Reading a nanobody interface on a Fur family regulator

The starting design is a 124-residue nanobody set against a largely helical face of a Fur family transcriptional regulator from Dyadobacter sp. 50-39. All structures and binding outcomes here are predictions from modelled complexes, not measurements.

Target: MIQMIPTEISRTPVNAAQSVLVGKLRAYCHANNLRRHPKREMIVETLQSLAQGATADHLWELIYQRGPKISFAGLYYSLNWLIAAGFVEKQGQGKQMTVYRARL

Starting nanobody: QVQLVESGGGLVQAGGSLRLSCAASGRTDGIDVMGWFRQAPGKEREFVAAIDWSDSGPYYADSVKGRFTISRDNAKNTVYLQMNSLKPEDTAVYYCAADLDSGDDDENYFTDYWGQGTQVTVSS

Predicted starting complex, target first:
Amino acid sequence: MIQMIPTEISRTPVNAAQSVLVGKLRAYCHANNLRRHPKREMIVETLQSLAQGATADHLWELIYQRGPKISFAGLYYSLNWLIAAGFVEKQGQGKQMTVYRARL
Amino acid sequence: QVQLVESGGGLVQAGGSLRLSCAASGRTDGIDVMGWFRQAPGKEREFVAAIDWSDSGPYYADSVKGRFTISRDNAKNTVYLQMNSLKPEDTAVYYCAADLDSGDDDENYFTDYWGQGTQVTVSS
Repeated sequence: MIQMIPTEISRTPVNAAQSVLVGKLRAYCHANNLRRHPKREMIVETLQSLAQGATADHLWELIYQRGPKISFAGLYYSLNWLIAAGFVEKQGQGKQMTVYRARL
Repeated sequence: QVQLVESGGGLVQAGGSLRLSCAASGRTDGIDVMGWFRQAPGKEREFVAAIDWSDSGPYYADSVKGRFTISRDNAKNTVYLQMNSLKPEDTAVYYCAADLDSGDDDENYFTDYWGQGTQVTVSS
């Protein structure tokens, strides 16, 4: 019933410990007999909080500053996996810098 | 505790091919992903390709899809980048990178491991 719109902040109900997108990712993995991927969950949780998305470097910095470390190889692999699975979208902006955003 | 050594760079004419290698040594038991990045002078580092060590297919930057192929040899702890149909804009230093999986232990996430790079120059 409540629907996201492009420019406003819309809050979907979530439990206190989890983002909506992490819940969807876990359900996707369960439905497809895939193991959990904590690095991918951390990425979607972080991107869900960023309405304008982030470049890969910015996302890496945000995750690094929050404690857990992720390599650039792991980050780019995971972002591409998440795009293929439909959880993340990318677009080239400005001078071909790629911006990644969560897909709800 | 992991060392990465790239090789196979060089000078090649446009339309030509090169094969890069990246050999991992040291504590390689936990390698989860290996990949390639490149950086041309005065430009930001660019993702090229990555492959995980166990289950999923490789991923490529849009600029190299269809021309480059990443592959791995688990017995040698080595990844390869086959670069075909090379263009002058592919000229860069190519860096190998690795991601190690420490399981679910947040305190032991591994940092980036990088090689020293190998120069690829594509002349017209």

Residues are numbered sequentially along each chain, not by an antibody scheme. The binder's framework covers target Phe72, Ala73 and Tyr76, its CDR2 gathers around target Tyr77, and its CDR3 reaches target Lys39 and Ser71. Each variant is built from, and compared with, the current lead.

Would the binder bind better or worse after D104Y? Neither; predicted binding is similar. In CDR3, Asp104 only grazes target Pro38, and tyrosine finds no lasting partner. The starting design stays the lead.

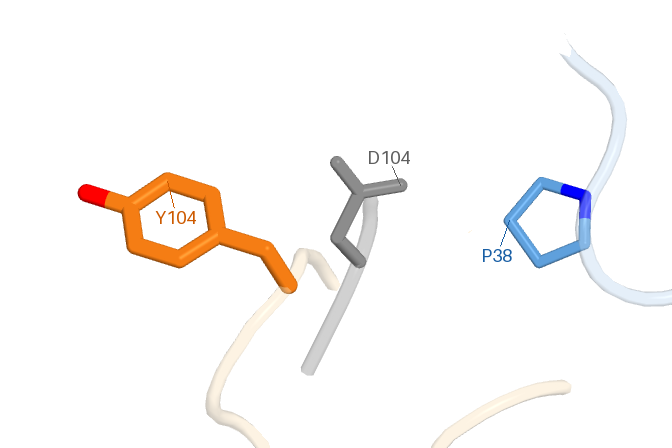
D104Y near target Pro38, with the old side chain gray, the new one orange and target residues blue. Here and below, any dashes link polar atoms that lie close in one sampled model; the text counts only contacts that most of the models share.

What verdict would you give D32S/Y59W? Favourable; predicted binding goes up. In CDR1, position 32 trades a faint contact with target Lys39 for one with Arg35. In CDR2, Trp59 keeps tyrosine's packing on target Tyr77, Asn80 and Trp81 and adds a hydrogen bond to the Tyr77 backbone.

The pose shifts, bringing binder Gly35, Phe37 and Phe47 onto target Tyr77 and parting binder Glu44 from the like-charged target Asp57. The larger ring plausibly helps, though this pair cannot separate the mutations. Both are carried forward.

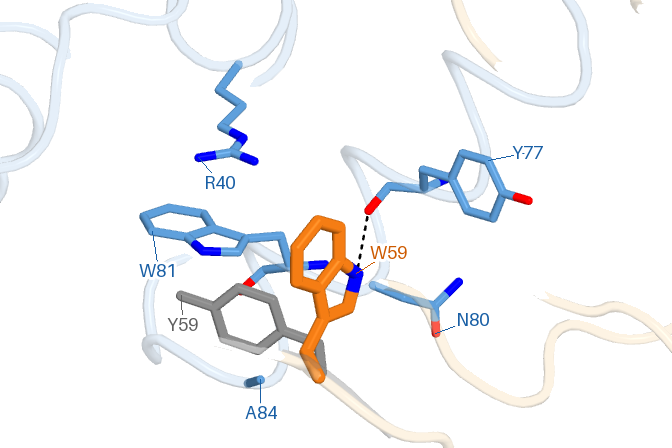
Y59W with target Tyr77, Asn80 and Trp81, the old binder laid onto the new pose.

Is the S56G variant a stronger binder than the current lead, or a weaker one? A stronger one, as modelled. Neither residue at this CDR2 position holds a steady target contact, and binder Asp55 stops packing on target Leu34, so contacts do not explain the gain. Glycine may ease the loop's turn, and it joins the lead.

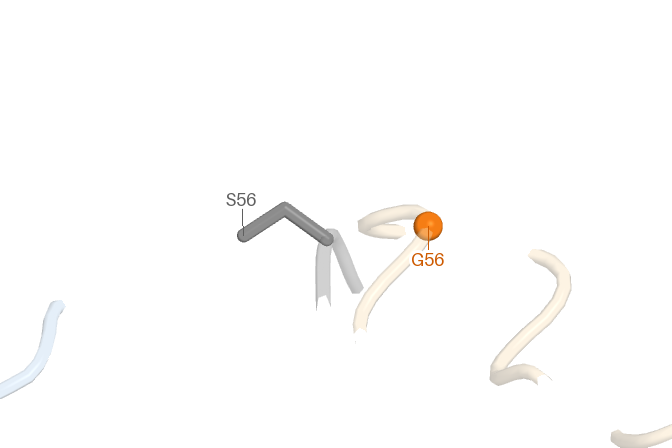
S56G, with no target residue close enough to draw.

Can you assess whether D112Q makes a better or a worse binder? A much worse one, by prediction. In CDR3, Asp112 hydrogen-bonds to target Ser71 and the backbone of Phe72 and Ala73. With glutamine, the binder has no dependable placement. A longer, neutral side chain may fit poorly in this close-set polar site.

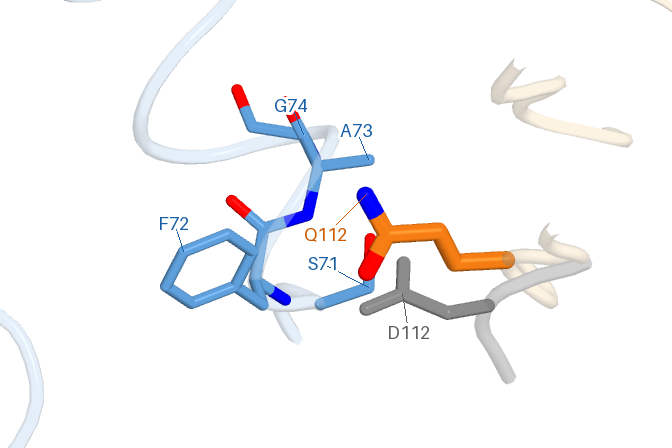
D112Q by target Ser71, Phe72 and Ala73, the variant laid onto the earlier pose.

True or false: D52N/Y109M would cost the binder some binding. True, a loss is predicted. In CDR2, Asp52 has a salt bridge with target Arg40 and a hydrogen bond to His37; asparagine keeps only a hydrogen bond to Arg40. In CDR3, Met109 packs on target Lys69 as tyrosine does, and adds Ile70. The missing charge is a likely cause, but either mutation could contribute.

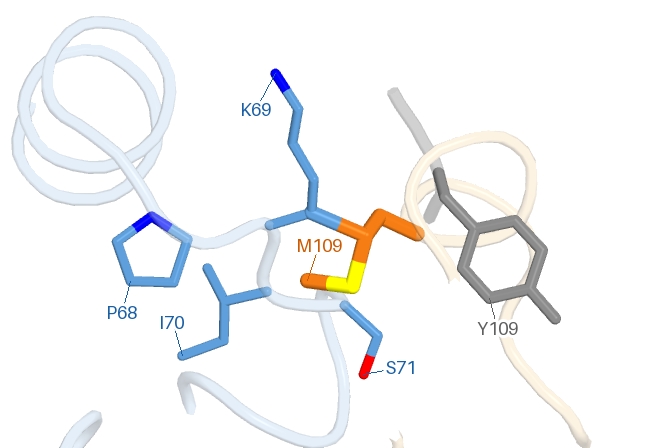
Y109M beside target Lys69 and Ile70.

Does binding get better or worse after S32D/D99E? Better, according to the model. The restored Asp32 forms salt bridges with target Arg35 and Lys39, where serine only brushes Arg35. In CDR3, Glu99 keeps aspartate's bridge to Lys39 and adds a hydrogen bond to target Ser71. Binder Asp52 loses its bonds to target His37 and Arg40, yet acids appear to suit this basic patch overall. The pair enters the lead, with the credit undivided.

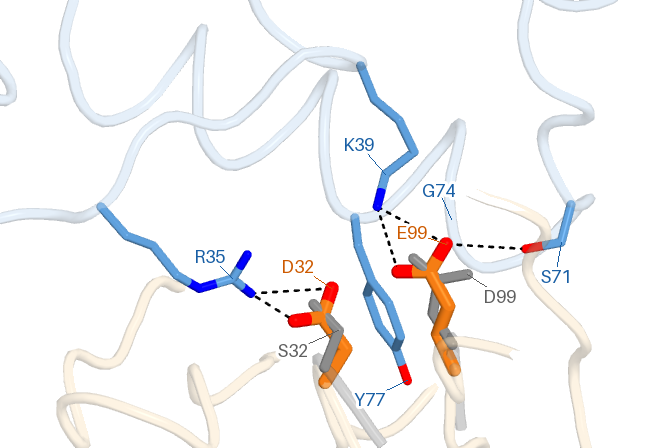
S32D/D99E with target Arg35, Lys39 and Ser71.

What is the verdict on D52I/D55V? Strongly unfavourable; predicted binding falls steeply. In the lead, these CDR2 aspartates make only glancing contacts, Asp52 with target Arg35, His37 and Arg40, and Asp55 with Leu34. The variant yields no reliable pose. Hydrophobic replacements may forfeit attraction to the basic patch or distort the loop.

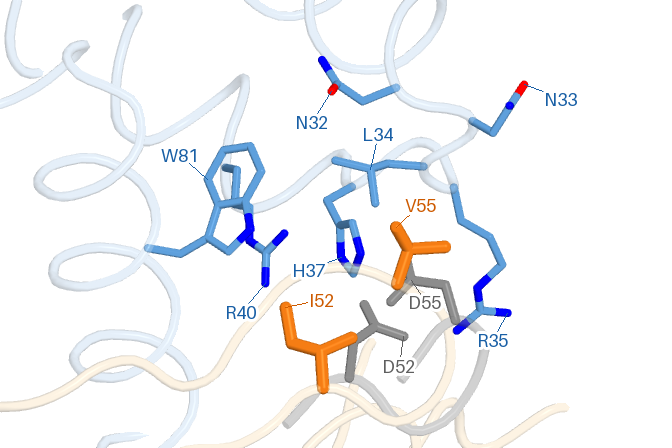
D52I/D55V near target Leu34, Arg35, His37 and Arg40.

Which describes Y109P/D112G, stronger or weaker? Neither; it is expected to bind about equally. Position 109 gives up packing on target Lys69, position 112 loses its hydrogen bonds, and both new residues merely skim target Ser71. Binder Asp52 regains its bridge to target Arg40 and Leu100 gains a backbone hydrogen bond to target Lys39, perhaps compensating. Asp112 is thus dispensable in this combination, but the lead is unchanged.

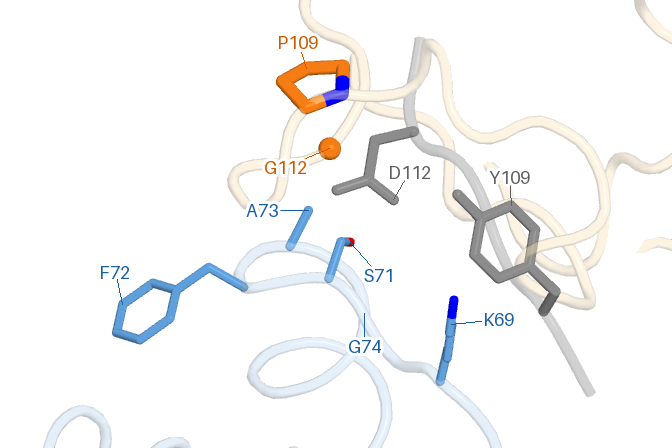
Y109P/D112G around target Lys69, Ser71, Phe72 and Ala73.

Does V33R turn this into a better or a worse binder? A worse one, in the prediction. In CDR1, Val33 packs on target Tyr77. Arginine keeps that contact and adds hydrogen bonds to target Ser78 and the Gly74 backbone, but puts positive charge beside target Lys39 and Arg40. Repulsion probably outweighs the new bonds.

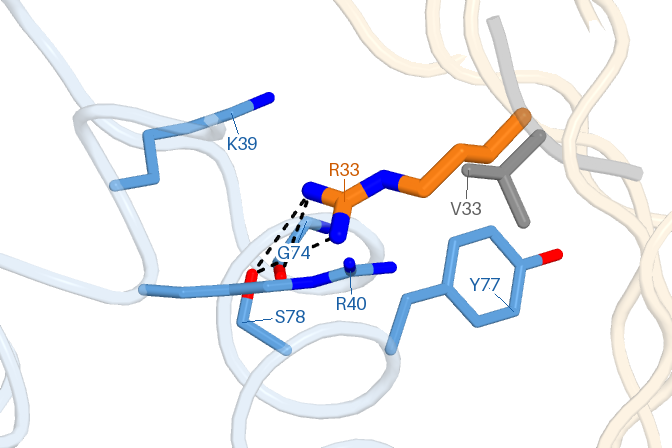
V33R among target Lys39, Arg40, Gly74, Tyr77 and Ser78.

True or false: W59Y would sacrifice binding. True, and the predicted loss is large. Tyrosine retains the hydrogen bond to the target's Tyr77 backbone and the packing on Asn80 and Trp81, but no longer packs on Tyr77. This lone mutation suggests that tryptophan's broader ring matters for spanning all three.

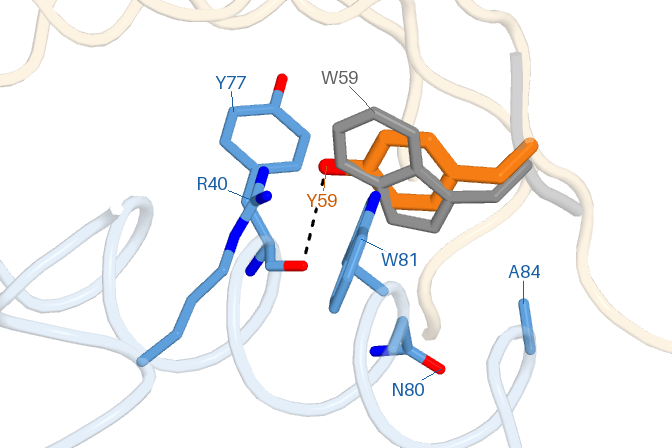
W59Y facing target Tyr77, Asn80 and Trp81.

Would binding be better or worse with W59F/E99Y? Far worse, the model indicates. Phe59 keeps the packing but has no polar group to bond with the target's Tyr77 backbone. Tyr99 still rests on target Gly74 and Tyr77 but loses the Lys39 salt bridge and Ser71 hydrogen bond. Both positions shed polar contacts, so either could be responsible.

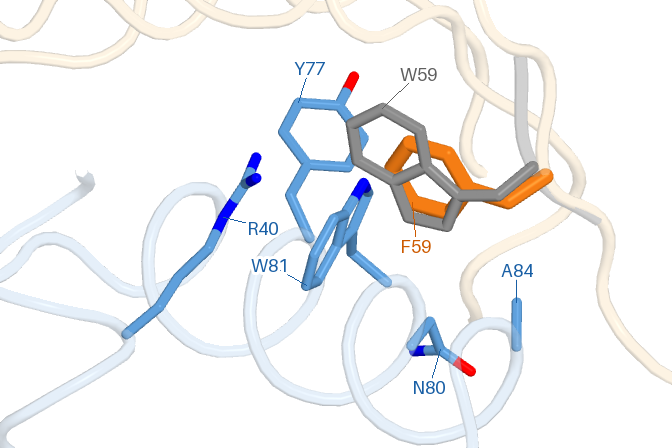
W59F against target Tyr77, Asn80 and Trp81.

How would you judge E99F? Unfavourable; computed binding goes down. Phenylalanine packs on target Ser71, Gly74 and Tyr77, but the Ser71 hydrogen bond disappears, and target Lys39 loses its bridges to both binder positions 99 and 32. Extra packing seems a poor substitute for an acid here.

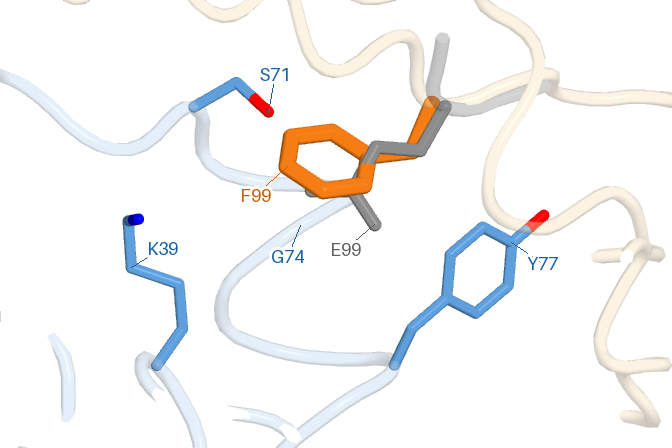
E99F with target Lys39, Ser71, Gly74 and Tyr77.

Is A97R/D112N stronger or weaker than the current lead? Much weaker, as predicted. At the base of CDR3, Ala97 makes a backbone hydrogen bond to target Tyr77, while Asp112 bonds to target Ser71 and the adjoining backbone. The variant cannot be placed with confidence. Arginine may crowd Tyr77, though asparagine's share of the loss is unknown.

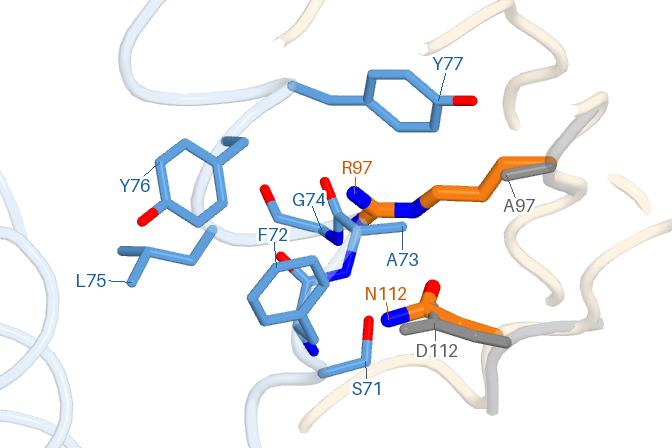
A97R/D112N near target Ser71, Phe72, Ala73 and Tyr77, the variant laid onto the earlier pose.

Could you say whether W59Y/E99D gives a better or a worse binder? A worse one, as computed. Tyr59 keeps the packing but loses the hydrogen bond to the target's Tyr77 backbone, while Asp99 still engages target Lys39 and Ser71. The pose shifts, pulling binder Gly35, Phe37 and Phe47 off Tyr77 and returning binder Glu44 near target Asp57. Since W59Y alone is predicted to cost even more, the shorter acid need not be to blame.

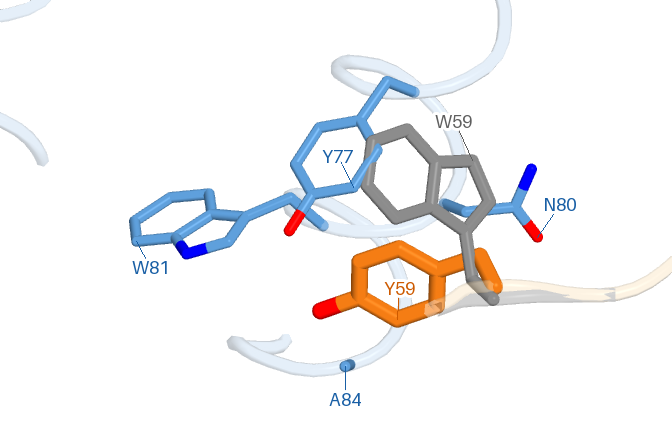
W59Y with target Tyr77, Asn80 and Trp81, the old binder laid onto the new pose.

True or false: D52L would give up some binding. True; a large drop is predicted. Asp52 sits at the fringe of target Arg35, His37 and Arg40, and leucine leaves no credible pose. Even without steady bonds, an acid here may complement the nearby positive charge, which would also fit the asparagine and isoleucine variants.

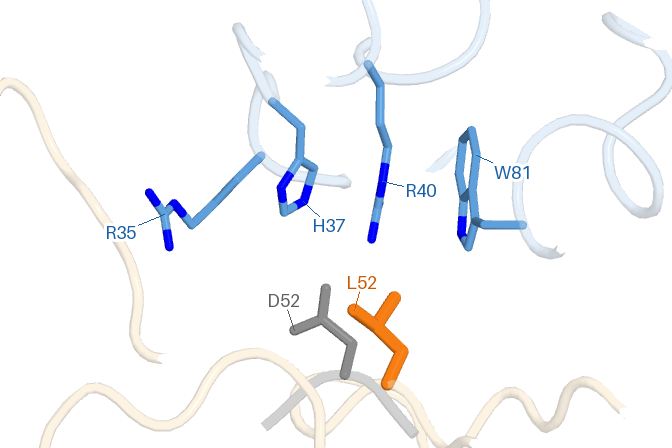
D52L near target Arg35, His37 and Arg40.

Is binding better or worse after D55L/A98G? Much worse, by the model's estimate. Leu55 lightly touches target Leu34, as aspartate does, and also Asn33. In CDR3, Gly98 grazes target Tyr77 just as alanine does. These contacts do not explain the drop; lost charge or a looser loop might.

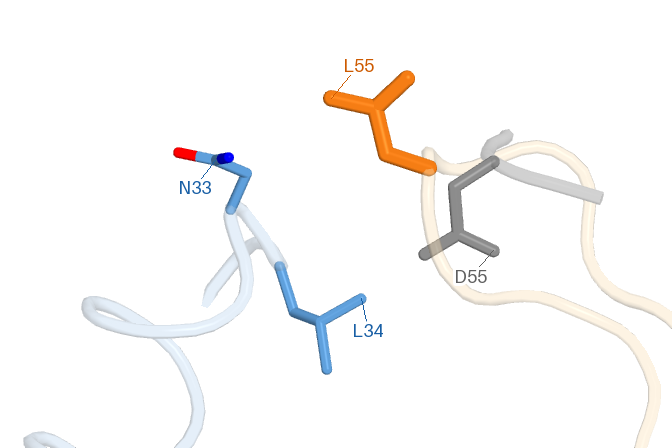
D55L beside target Asn33 and Leu34.

What verdict does V33F/W59Y earn? Very unfavourable; expected binding falls sharply. Binder Val33 and Trp59 both pack on target Tyr77, and the variant has no trustworthy pose. Phenylalanine may be too bulky, but W59Y is already predicted to be costly alone, so its effect is unclear.

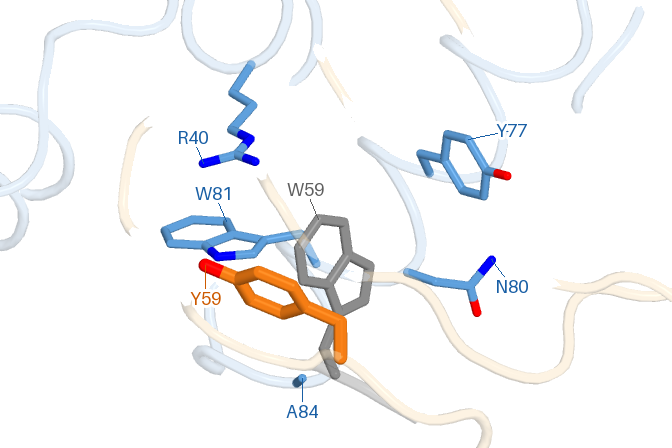
W59Y by target Tyr77, Asn80 and Trp81, the variant laid onto the earlier pose.

The best design overall carries S56G/Y59W/D99E, with Asp32 back as it began. It has a confidently modelled interface and is predicted to bind far better than the start.

Final nanobody: QVQLVESGGGLVQAGGSLRLSCAASGRTDGIDVMGWFRQAPGKEREFVAAIDWSDGGPWYADSVKGRFTISRDNAKNTVYLQMNSLKPEDTAVYYCAAELDSGDDDENYFTDYWGQGTQVTVSS

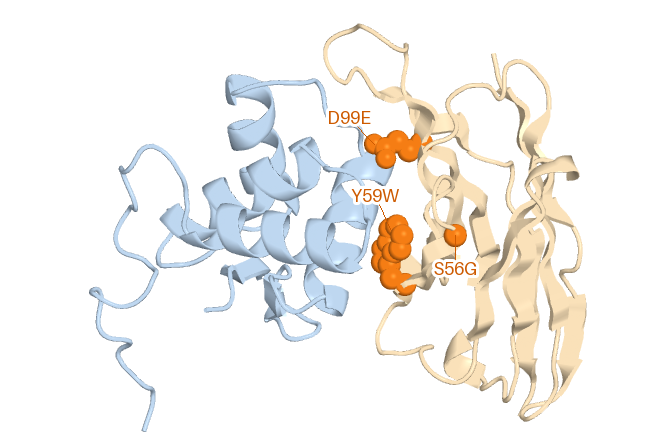
The final complex, target pale blue and binder pale orange, with side chains that differ from the start as orange spheres.

What does this target want from a binder? The predictions favor enclosing target Tyr77 with binder Val33, Phe37, Phe47, Ala50 and Trp59, supported by backbone hydrogen bonds from Gly35 and Ala97. Tryptophan is the preferred ring at 59, and glycine is preferred to serine at 56.

They also favor acids at binder positions 32, 52 and 99, facing target Arg35, Lys39 and Arg40, though glutamate has no established edge over aspartate at 99. Binder Asp112 suits the site around target Ser71, where glycine is tolerated alongside Pro109. The things to avoid are positive charge at 33, smaller rings at 59, hydrophobic residues at 52 or 99, and glutamine at 112. Hydrophobic residues at 55 and arginine at 97 are suspect too, but appear only in paired mutations.